Interviewer: An arginine on one of the target's strands meets acidic side chains from the binder. The target is a bacterial LAGLIDADG homing endonuclease domain-containing protein, and the binder is a 73-residue minibinder.

Target: MKSCIVYLMVLVKYRTIPREGFPIKNIEAAYIAGFFDGDGSVRLQLQPRENSKLGFRIRTIISFAQKTDHASELSWIRKVLGIGYIYARNDNMTELKIEGFDQVERILKVLEPYVLFKKRQVQLVLRALEVIKHKKGDILTIAKISDEISKINYVTITKKYTAKAVEKFLSEKT

Starting binder: REFLKHFNDDDMQYLESIILAAQDGDLSSFEEIAADIEDFFNNGIIPKPGQSPADLRAAARELIARLAEADRQ

Predicted structure:
């Protein structure tokens, strides 16, 4: 851990060791998984980074969205999961976002048995997290998994960080 | 320290998420951390009622400057 992170921990009076004093209860996990199936998402993103050794930053993100006037219960989800931050968007929606490889992995493993409609996406992100843990440098495999998730999600037409883009980047470095 | 008063509770939760991401290797350098913080506060959010947009952005810049100094030590 770098000294800048130690400094940040002091500044914010770091309180979020994922020191979940209680495990997430099965009924809580099932409820949150049901909400995730309706209004949640999990994403795997690769962002170009010119000065990065990998050339890309890898991100895993869990989101839960609700209309702002109904969003007060996102705080309960955040409390149960023990991590995340909540922000309003300009489209009358409020979003709880969770980032971090270990945190996303932990939460997805808890939810996965109960997720129905988005179980494939969850499983694909968990597979990507295993690759990241053991071979983060294998960004081509990670990018292929990201493409598969996008294909399932029918997400936007914007395809800036595809496996093809990663292959192009790698060939230019050689 | 005085710049921290411009961050609300959700801003502090975001900063805690940065700590966790750095600990697990999601963010691996000062440059990645600084870019995430700058993008978040300058481009990623709408300031909440009661927050001055200019004060919030200045607070984020001051935070990044402090982190840069800590990274050099």
């Amino acid at each position: 851990m770098k000294s800048c992170i130690v400094y940040l921990m002091v500044l914010v009076k770091y309180r979020t060791i994922p020191r979940e004093g209680f495990p997430i209860k099965n009924i809580e996990a099932a409820y949150i998984a049901g909400f995730f199936d309706g209004d949640g998402s999990v994403r795997l993103q690769l962002q170009p980074r010119e000065n990065s050794k990998l050339g890309f930053r890898i991100r895993t993100i869990i989101s839960f969205a609700q209309k702002t006037d109904h969003a007060s219960e996102l705080s309960w989800i955040r409390k149960v999961l023990g991590i995340g931050y909540i922000y309003a968007r300009n489209d009358n929606m409020t979003e709880l976002k969770i980032e971090g490889f270990d945190q996303v992995e932990r939460i997805l493993k808890v939810l996965e048995p109960y997720v129905l409609f988005k179980k494939r996406q969850v499983q694909l992100v968990l597979r990507a997290l295993e690759v990241i843990k053991h071979k983060k440098g294998d960004i081509l495999t990670i990018a292929k998994i990201s493409d598969e998730i996008s294909k399932i999600n029918y997400v936007t037409i914007t395809k800036k960080y595809t496996a093809k883009a990663v292959e192009k980047f790698l060939s230019e470095k050689t | 320290r005085e710049f921290l008063k411009h961050f609300n509770d959700d801003d502090m939760q975001y900063l805690e998420s940065i700590i966790l991401a750095a600990q697990d290797g999601d963010l691996s350098s000062f440059e990645e951390i600084a870019a995430d913080i700058e993008d978040f506060f300058n481009n990623g959010i709408i300031p909440k009622p009661g927050q001055s947009p200019a004060d919030l952005r200045a607070a984020a810049r001051e935070l990044i400057a402090r982190l840069a100094e800590a990274d050099r030590q």

How do they fit together?

Designer: The structures and binding changes are all computed, not measured. That arginine, the target's Arg57, pairs with the binder's Asp26 and Asp36. Elsewhere, the binder's Ile18, Ile19 and Leu67 rest on a target helix around Leu8, while its Tyr14 and Phe40 lie against the target's Tyr85. This design is our first reference.

Interviewer: What does Ser28Glu do, in the loop after the binder's second helix?

Designer: Predicted affinity is higher. Serine has no lasting contact, whereas glutamate forms salt bridges with the target's Arg49 and Lys136. Its length and negative charge probably suit those basic loops. It joins the reference.

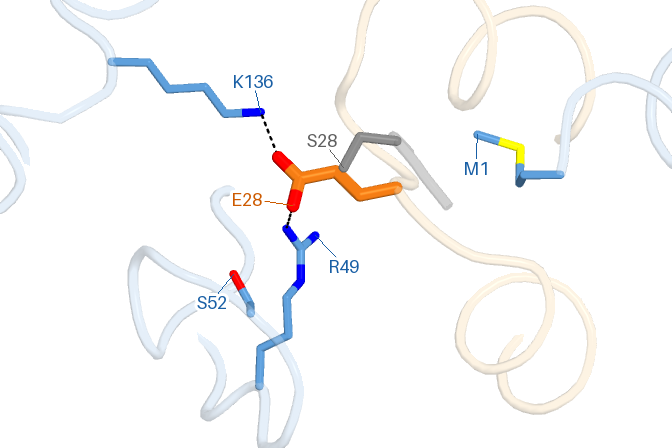
Ser28Glu beside the target's Arg49 and Lys136, with the old side chain gray, the new one orange and target residues blue. Throughout, dashed lines are the polar contacts of just the one model drawn; the description keeps to bonds found in a majority of the models.

Interviewer: And Asp10Asn/Leu20Ala/Ser29Asp/Ile33Val?

Designer: Together they give higher predicted affinity. In the second helix, Asn10 adds a hydrogen bond to the backbone of the target's Ile86, and Ala20 gives up leucine's contacts with the target's Tyr14 and Ile83, keeping Gln103. Asp29 gains a salt bridge to the target's Arg49, while Val33 stays against its Met1 but leaves Ile5. The polar gains may outweigh the lost packing, though this step singles out no replacement. All four carry forward.

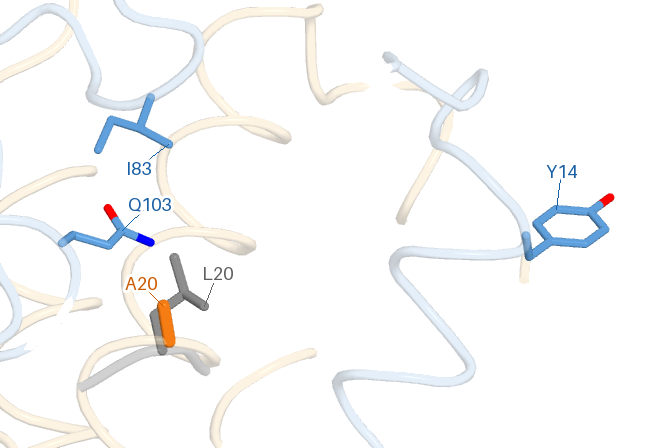
Leu20Ala with the target's Tyr14, Ile83 and Gln103.

Interviewer: What about Met12Leu, in the second helix?

Designer: Predicted affinity is about the same. Methionine touches the target's Val12, and leucine touches its Arg15 and Thr16 instead, apparently an even trade. Met12 stays.

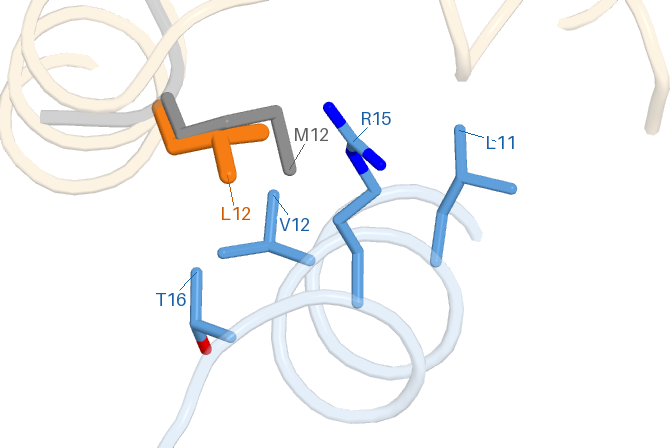
Met12Leu near the target's Val12, Arg15 and Thr16.

Interviewer: How does Asn10Asp fare?

Designer: This reversal leaves predicted affinity lower. Aspartate still touches the target's Ile86 but loses the hydrogen bond to its backbone, and the binder's Asp39 and Gly44 lose theirs to the target's Tyr87 and Ala88. A neutral amide, able to donate as well as accept hydrogen bonds, may suit this strand better. We keep Asn10.

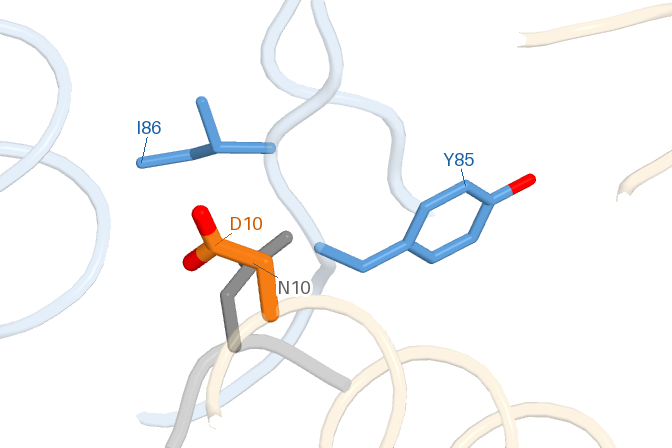
Asn10Asp beside the target's Tyr85 and Ile86.

Interviewer: What happens with Asp9Gly/Tyr14Glu/Ile46Val/Arg66Val?

Designer: Predicted affinity is far lower. The model cannot place this binder reliably, so its new contacts are unknown. In the reference, the binder's Tyr14 lies on the target's Tyr85, Ile46 touches Ala88, and Arg66 hydrogen-bonds to Tyr7; Asp9 has no regular partner. Losing aromatic packing could matter, as could putting glycine in a helix, but the causes cannot be separated. The reference stands.

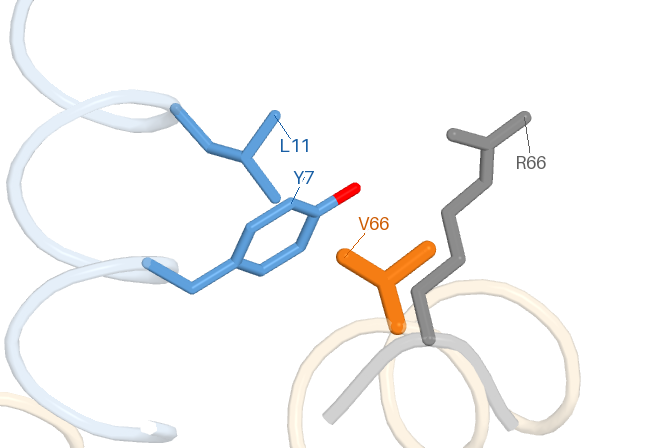
Arg66Val, laid onto the earlier design's pose, with the target's Tyr7 and Leu11.

Interviewer: And Asp36Tyr/Ala70His, in the third and fourth helices?

Designer: The pair has much lower predicted affinity and is set aside. Tyr36 packs against the target's Arg57 and hydrogen-bonds to it, but aspartate's salt bridge is gone. His70 keeps alanine's contacts with the target's Cys4 and Tyr7 and adds a backbone hydrogen bond to Ser3. The lost charge or the added bulk could be responsible.

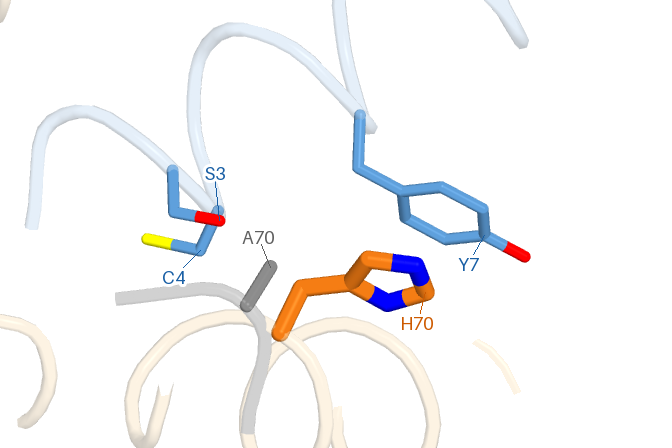
Ala70His with the target's Ser3, Cys4 and Tyr7.

Interviewer: What comes of Asp24Glu/Ile46Arg?

Designer: Again predicted affinity is far lower. At the end of the second helix, Glu24 preserves aspartate's hydrogen bonds to the backbone of the target's Phe101 and Asp102. Arg46, in a loop, loses isoleucine's contact with the target's Ala88 and finds no replacement partner. The binder's Glu28 also trades the target's Lys136 for Arg49. These shifts don't fully explain so large a drop. Neither replacement is kept.

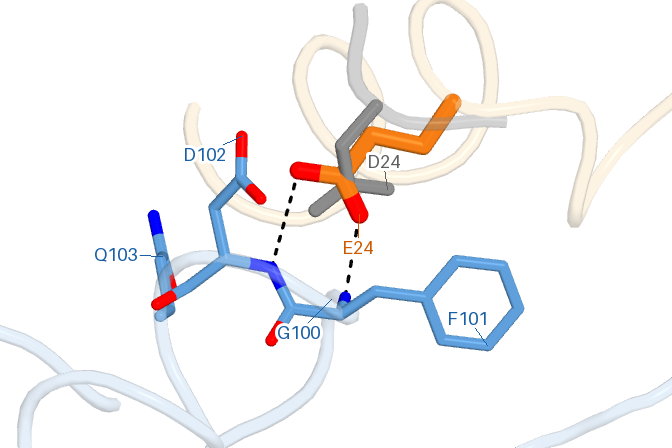
Asp24Glu against the target's Gly100, Phe101, Asp102 and Gln103.

Interviewer: How about Asp24Asn/Glu32Asp/Leu63Ile/Leu67Ile?

Designer: Predicted affinity comes out lower. Asn24 bonds to the target's Gln103 instead of the backbone of Phe101 and Asp102. Aspartate may be better at accepting bonds from the exposed backbone at the start of that target helix, despite the like charge on Asp102. In the third helix, the shorter Asp32 keeps its salt bridge to the target's Arg49 but loses the one to Arg57. In the fourth, Ile63 packs more against the target's Leu11, while Ile67 loses Tyr7. Any of these losses could contribute, and the reference is unchanged.

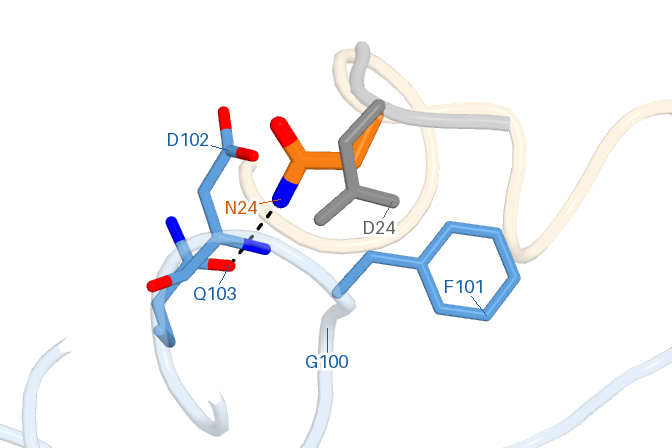
Asp24Asn with the target's Phe101, Asp102 and Gln103.

Interviewer: What does Ala21Pro do?

Designer: It makes predicted affinity far lower, and no dependable binding position emerges. Alanine only grazes the target's Gly100, so there is little contact to lose. Proline lacks the backbone hydrogen a helix needs and probably distorts the binder's second helix. It is not kept.

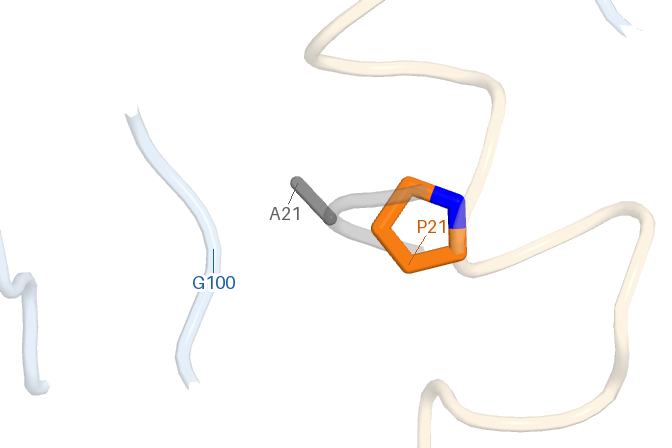
Ala21Pro near the target's Gly100.

Interviewer: And Asn10Asp/Gln13Glu/Asp24Asn/Asp36Glu?

Designer: Predicted affinity is much lower. Here Asp10 does bond to the backbone of the target's Ile86, and it pairs with Arg78. Glu13 moves from the target's Arg78 to Tyr85, and Glu36 bridges to both Arg57 and Arg59. However, Asn24 again lacks the bonds to the target backbone at Phe101 and Asp102, and the binder's Glu28 loses the target's Lys136. New salt bridges apparently don't compensate, so we keep the reference.

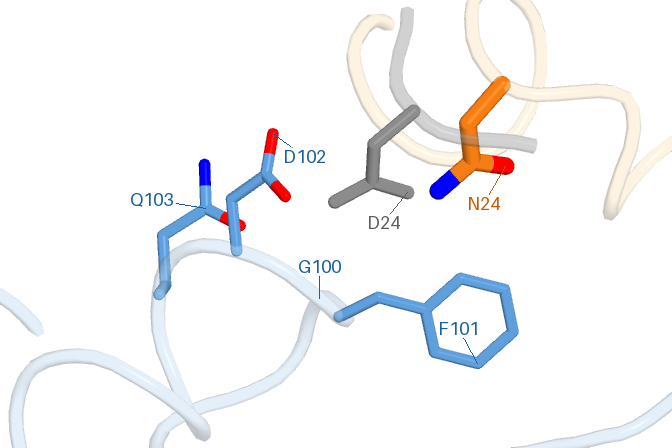
Asp24Asn beside the target's Gly100, Phe101 and Asp102.

Interviewer: What about Asp9Lys/Asn10Leu/Glu28Arg/Asp29Asn?

Designer: This step also gives far lower predicted affinity. Arg28 puts a positive charge near the target's Lys136, where glutamate made a salt bridge, and Asn29 loses the pairing with the target's Arg49. Leu10 cannot make asparagine's side-chain bond to the target's Ile86, while position 9 remains out of contact. A charge mismatch is plausible, though not isolated. None carries forward.

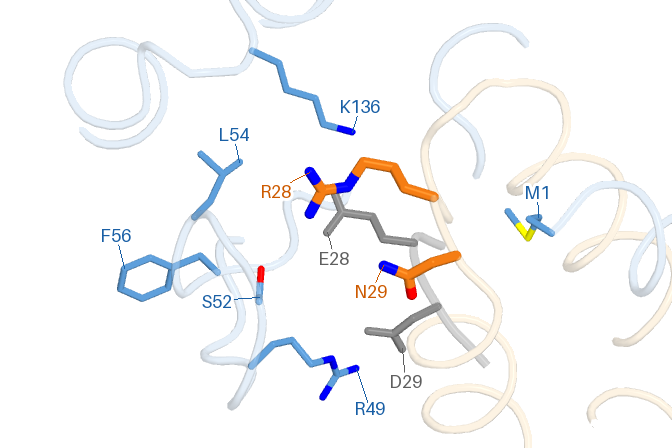
Glu28Arg/Asp29Asn near the target's Met1, Arg49 and Lys136.

Interviewer: How does Gln13Met/Ala21Arg fare, both in the second helix?

Designer: Predicted affinity is higher. Met13 lies against the target's Arg78, as glutamine did. Arg21 reaches beyond alanine to form a salt bridge with the target's Glu99, although it also approaches the positive Arg57 and Arg59. That bridge is a plausible source of the gain, but methionine may contribute. Both enter the reference.

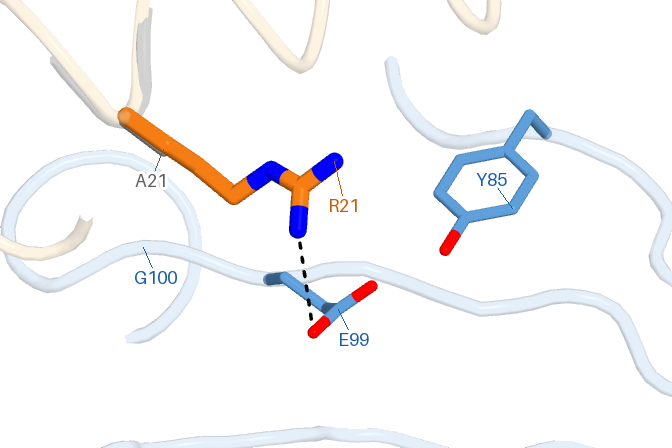
Ala21Arg with the target's Tyr85, Glu99 and Gly100.

Interviewer: And Glu16Pro/Glu28Gln/Glu31Ser/Gly44Pro?

Designer: Their predicted affinity is far lower. Gln28 touches the target's Arg49 but loses glutamate's bonds to Ser52 and Lys136, and Ser31 loses a salt bridge to Arg49. Pro16 shifts from the target's Tyr14 to Val12, while Pro44 loses glycine's backbone bond to the target's Ala88. Both prolines fall in helices, so strain may compound the loss of charge. The reference holds.

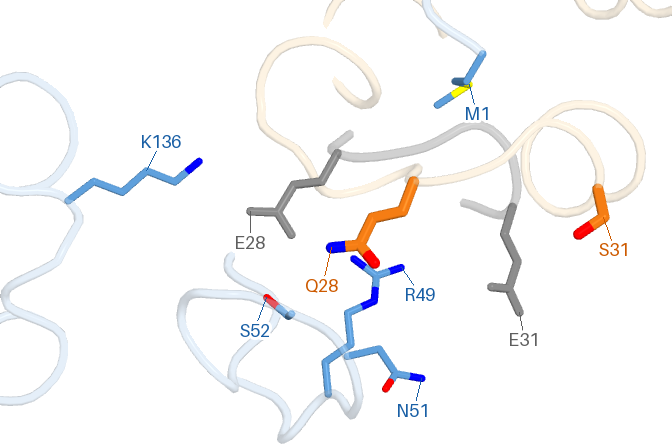
Glu28Gln/Glu31Ser near the target's Arg49, Ser52 and Lys136.

Interviewer: What does Ala20Arg do?

Designer: Predicted affinity is essentially unchanged. Both side chains touch the target's Gln103, and arginine gains no new partner, which suggests room for different sizes here. Ala20 stays.

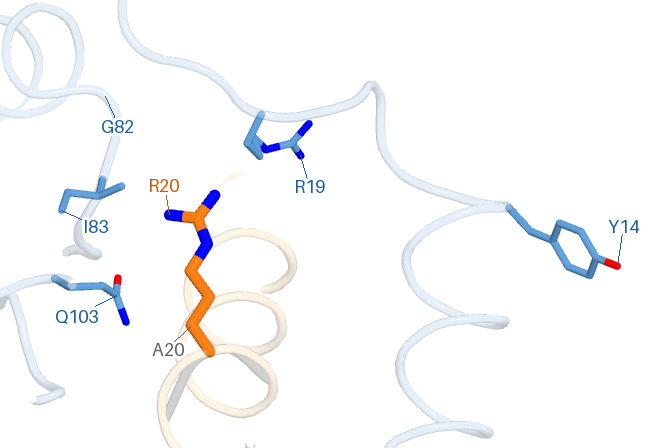
Ala20Arg with the target's Tyr14, Ile83 and Gln103.

Interviewer: And Asp26Leu, in the loop?

Designer: Predicted affinity remains about level. Leucine gives up the salt bridge to the target's Arg57 and contacts with Gly100 and Phe101, but keeps the backbone hydrogen bond to Arg57 and packs along Arg57 and Arg59. Packing against those long side chains may offset the lost charge. Asp26 stays.

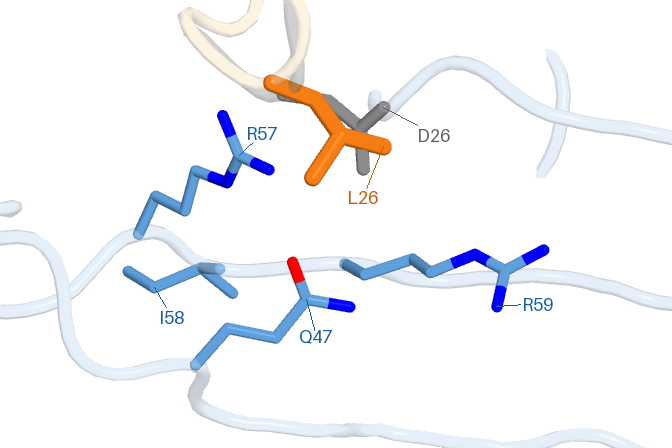
Asp26Leu, with the old binder laid onto the new pose, beside the target's Arg57 and Arg59.

Interviewer: Which design comes out best overall?

Designer: The one carrying Asp10Asn/Gln13Met/Leu20Ala/Ala21Arg/Ser28Glu/Ser29Asp/Ile33Val. Its predicted affinity is far higher than the starting binder's, and its interface is modelled with confidence.

Final binder: REFLKHFNDNDMMYLESIIARAQDGDLEDFEEVAADIEDFFNNGIIPKPGQSPADLRAAARELIARLAEADRQ

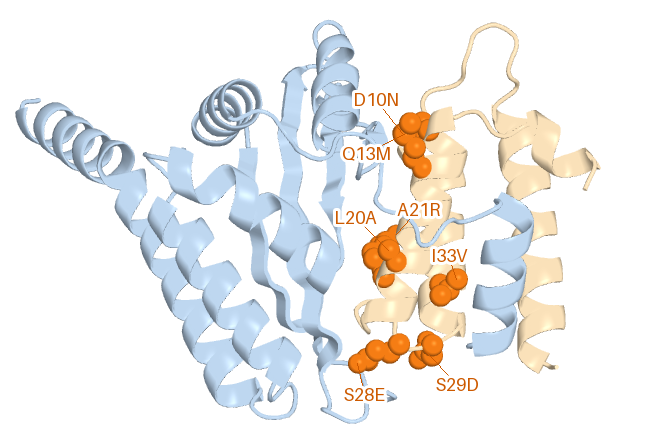
The whole final complex, with the target pale blue, the binder pale orange and side chains that differ from the start as orange spheres.

Interviewer: So what does this target want from a binder?

Designer: The predictions favor acidic side chains at binder positions 28, 29, 31 and 32, facing the target's Arg49, Arg57 and Lys136, and asparagine at 10 beside its Ile86 backbone. Glu28 and Asn10 have the clearest support, since each is changed alone. With less certainty, they favor the binder's Asp24 against the target backbone at Phe101 and Asp102, and Arg21 toward its Glu99, alongside Met13.

The modelled interface also rests on nonpolar packing: the binder's Ile18, Ile19 and Leu67 around the target's Leu8, and its aromatic Tyr14 and Phe40 on the target's Tyr85. Binder positions 12, 20 and 26 tolerate the alternatives tried. The predictions argue against proline in the binder's helices, especially at 21, and against neutralizing or reversing the negative charge that faces the target's basic loops.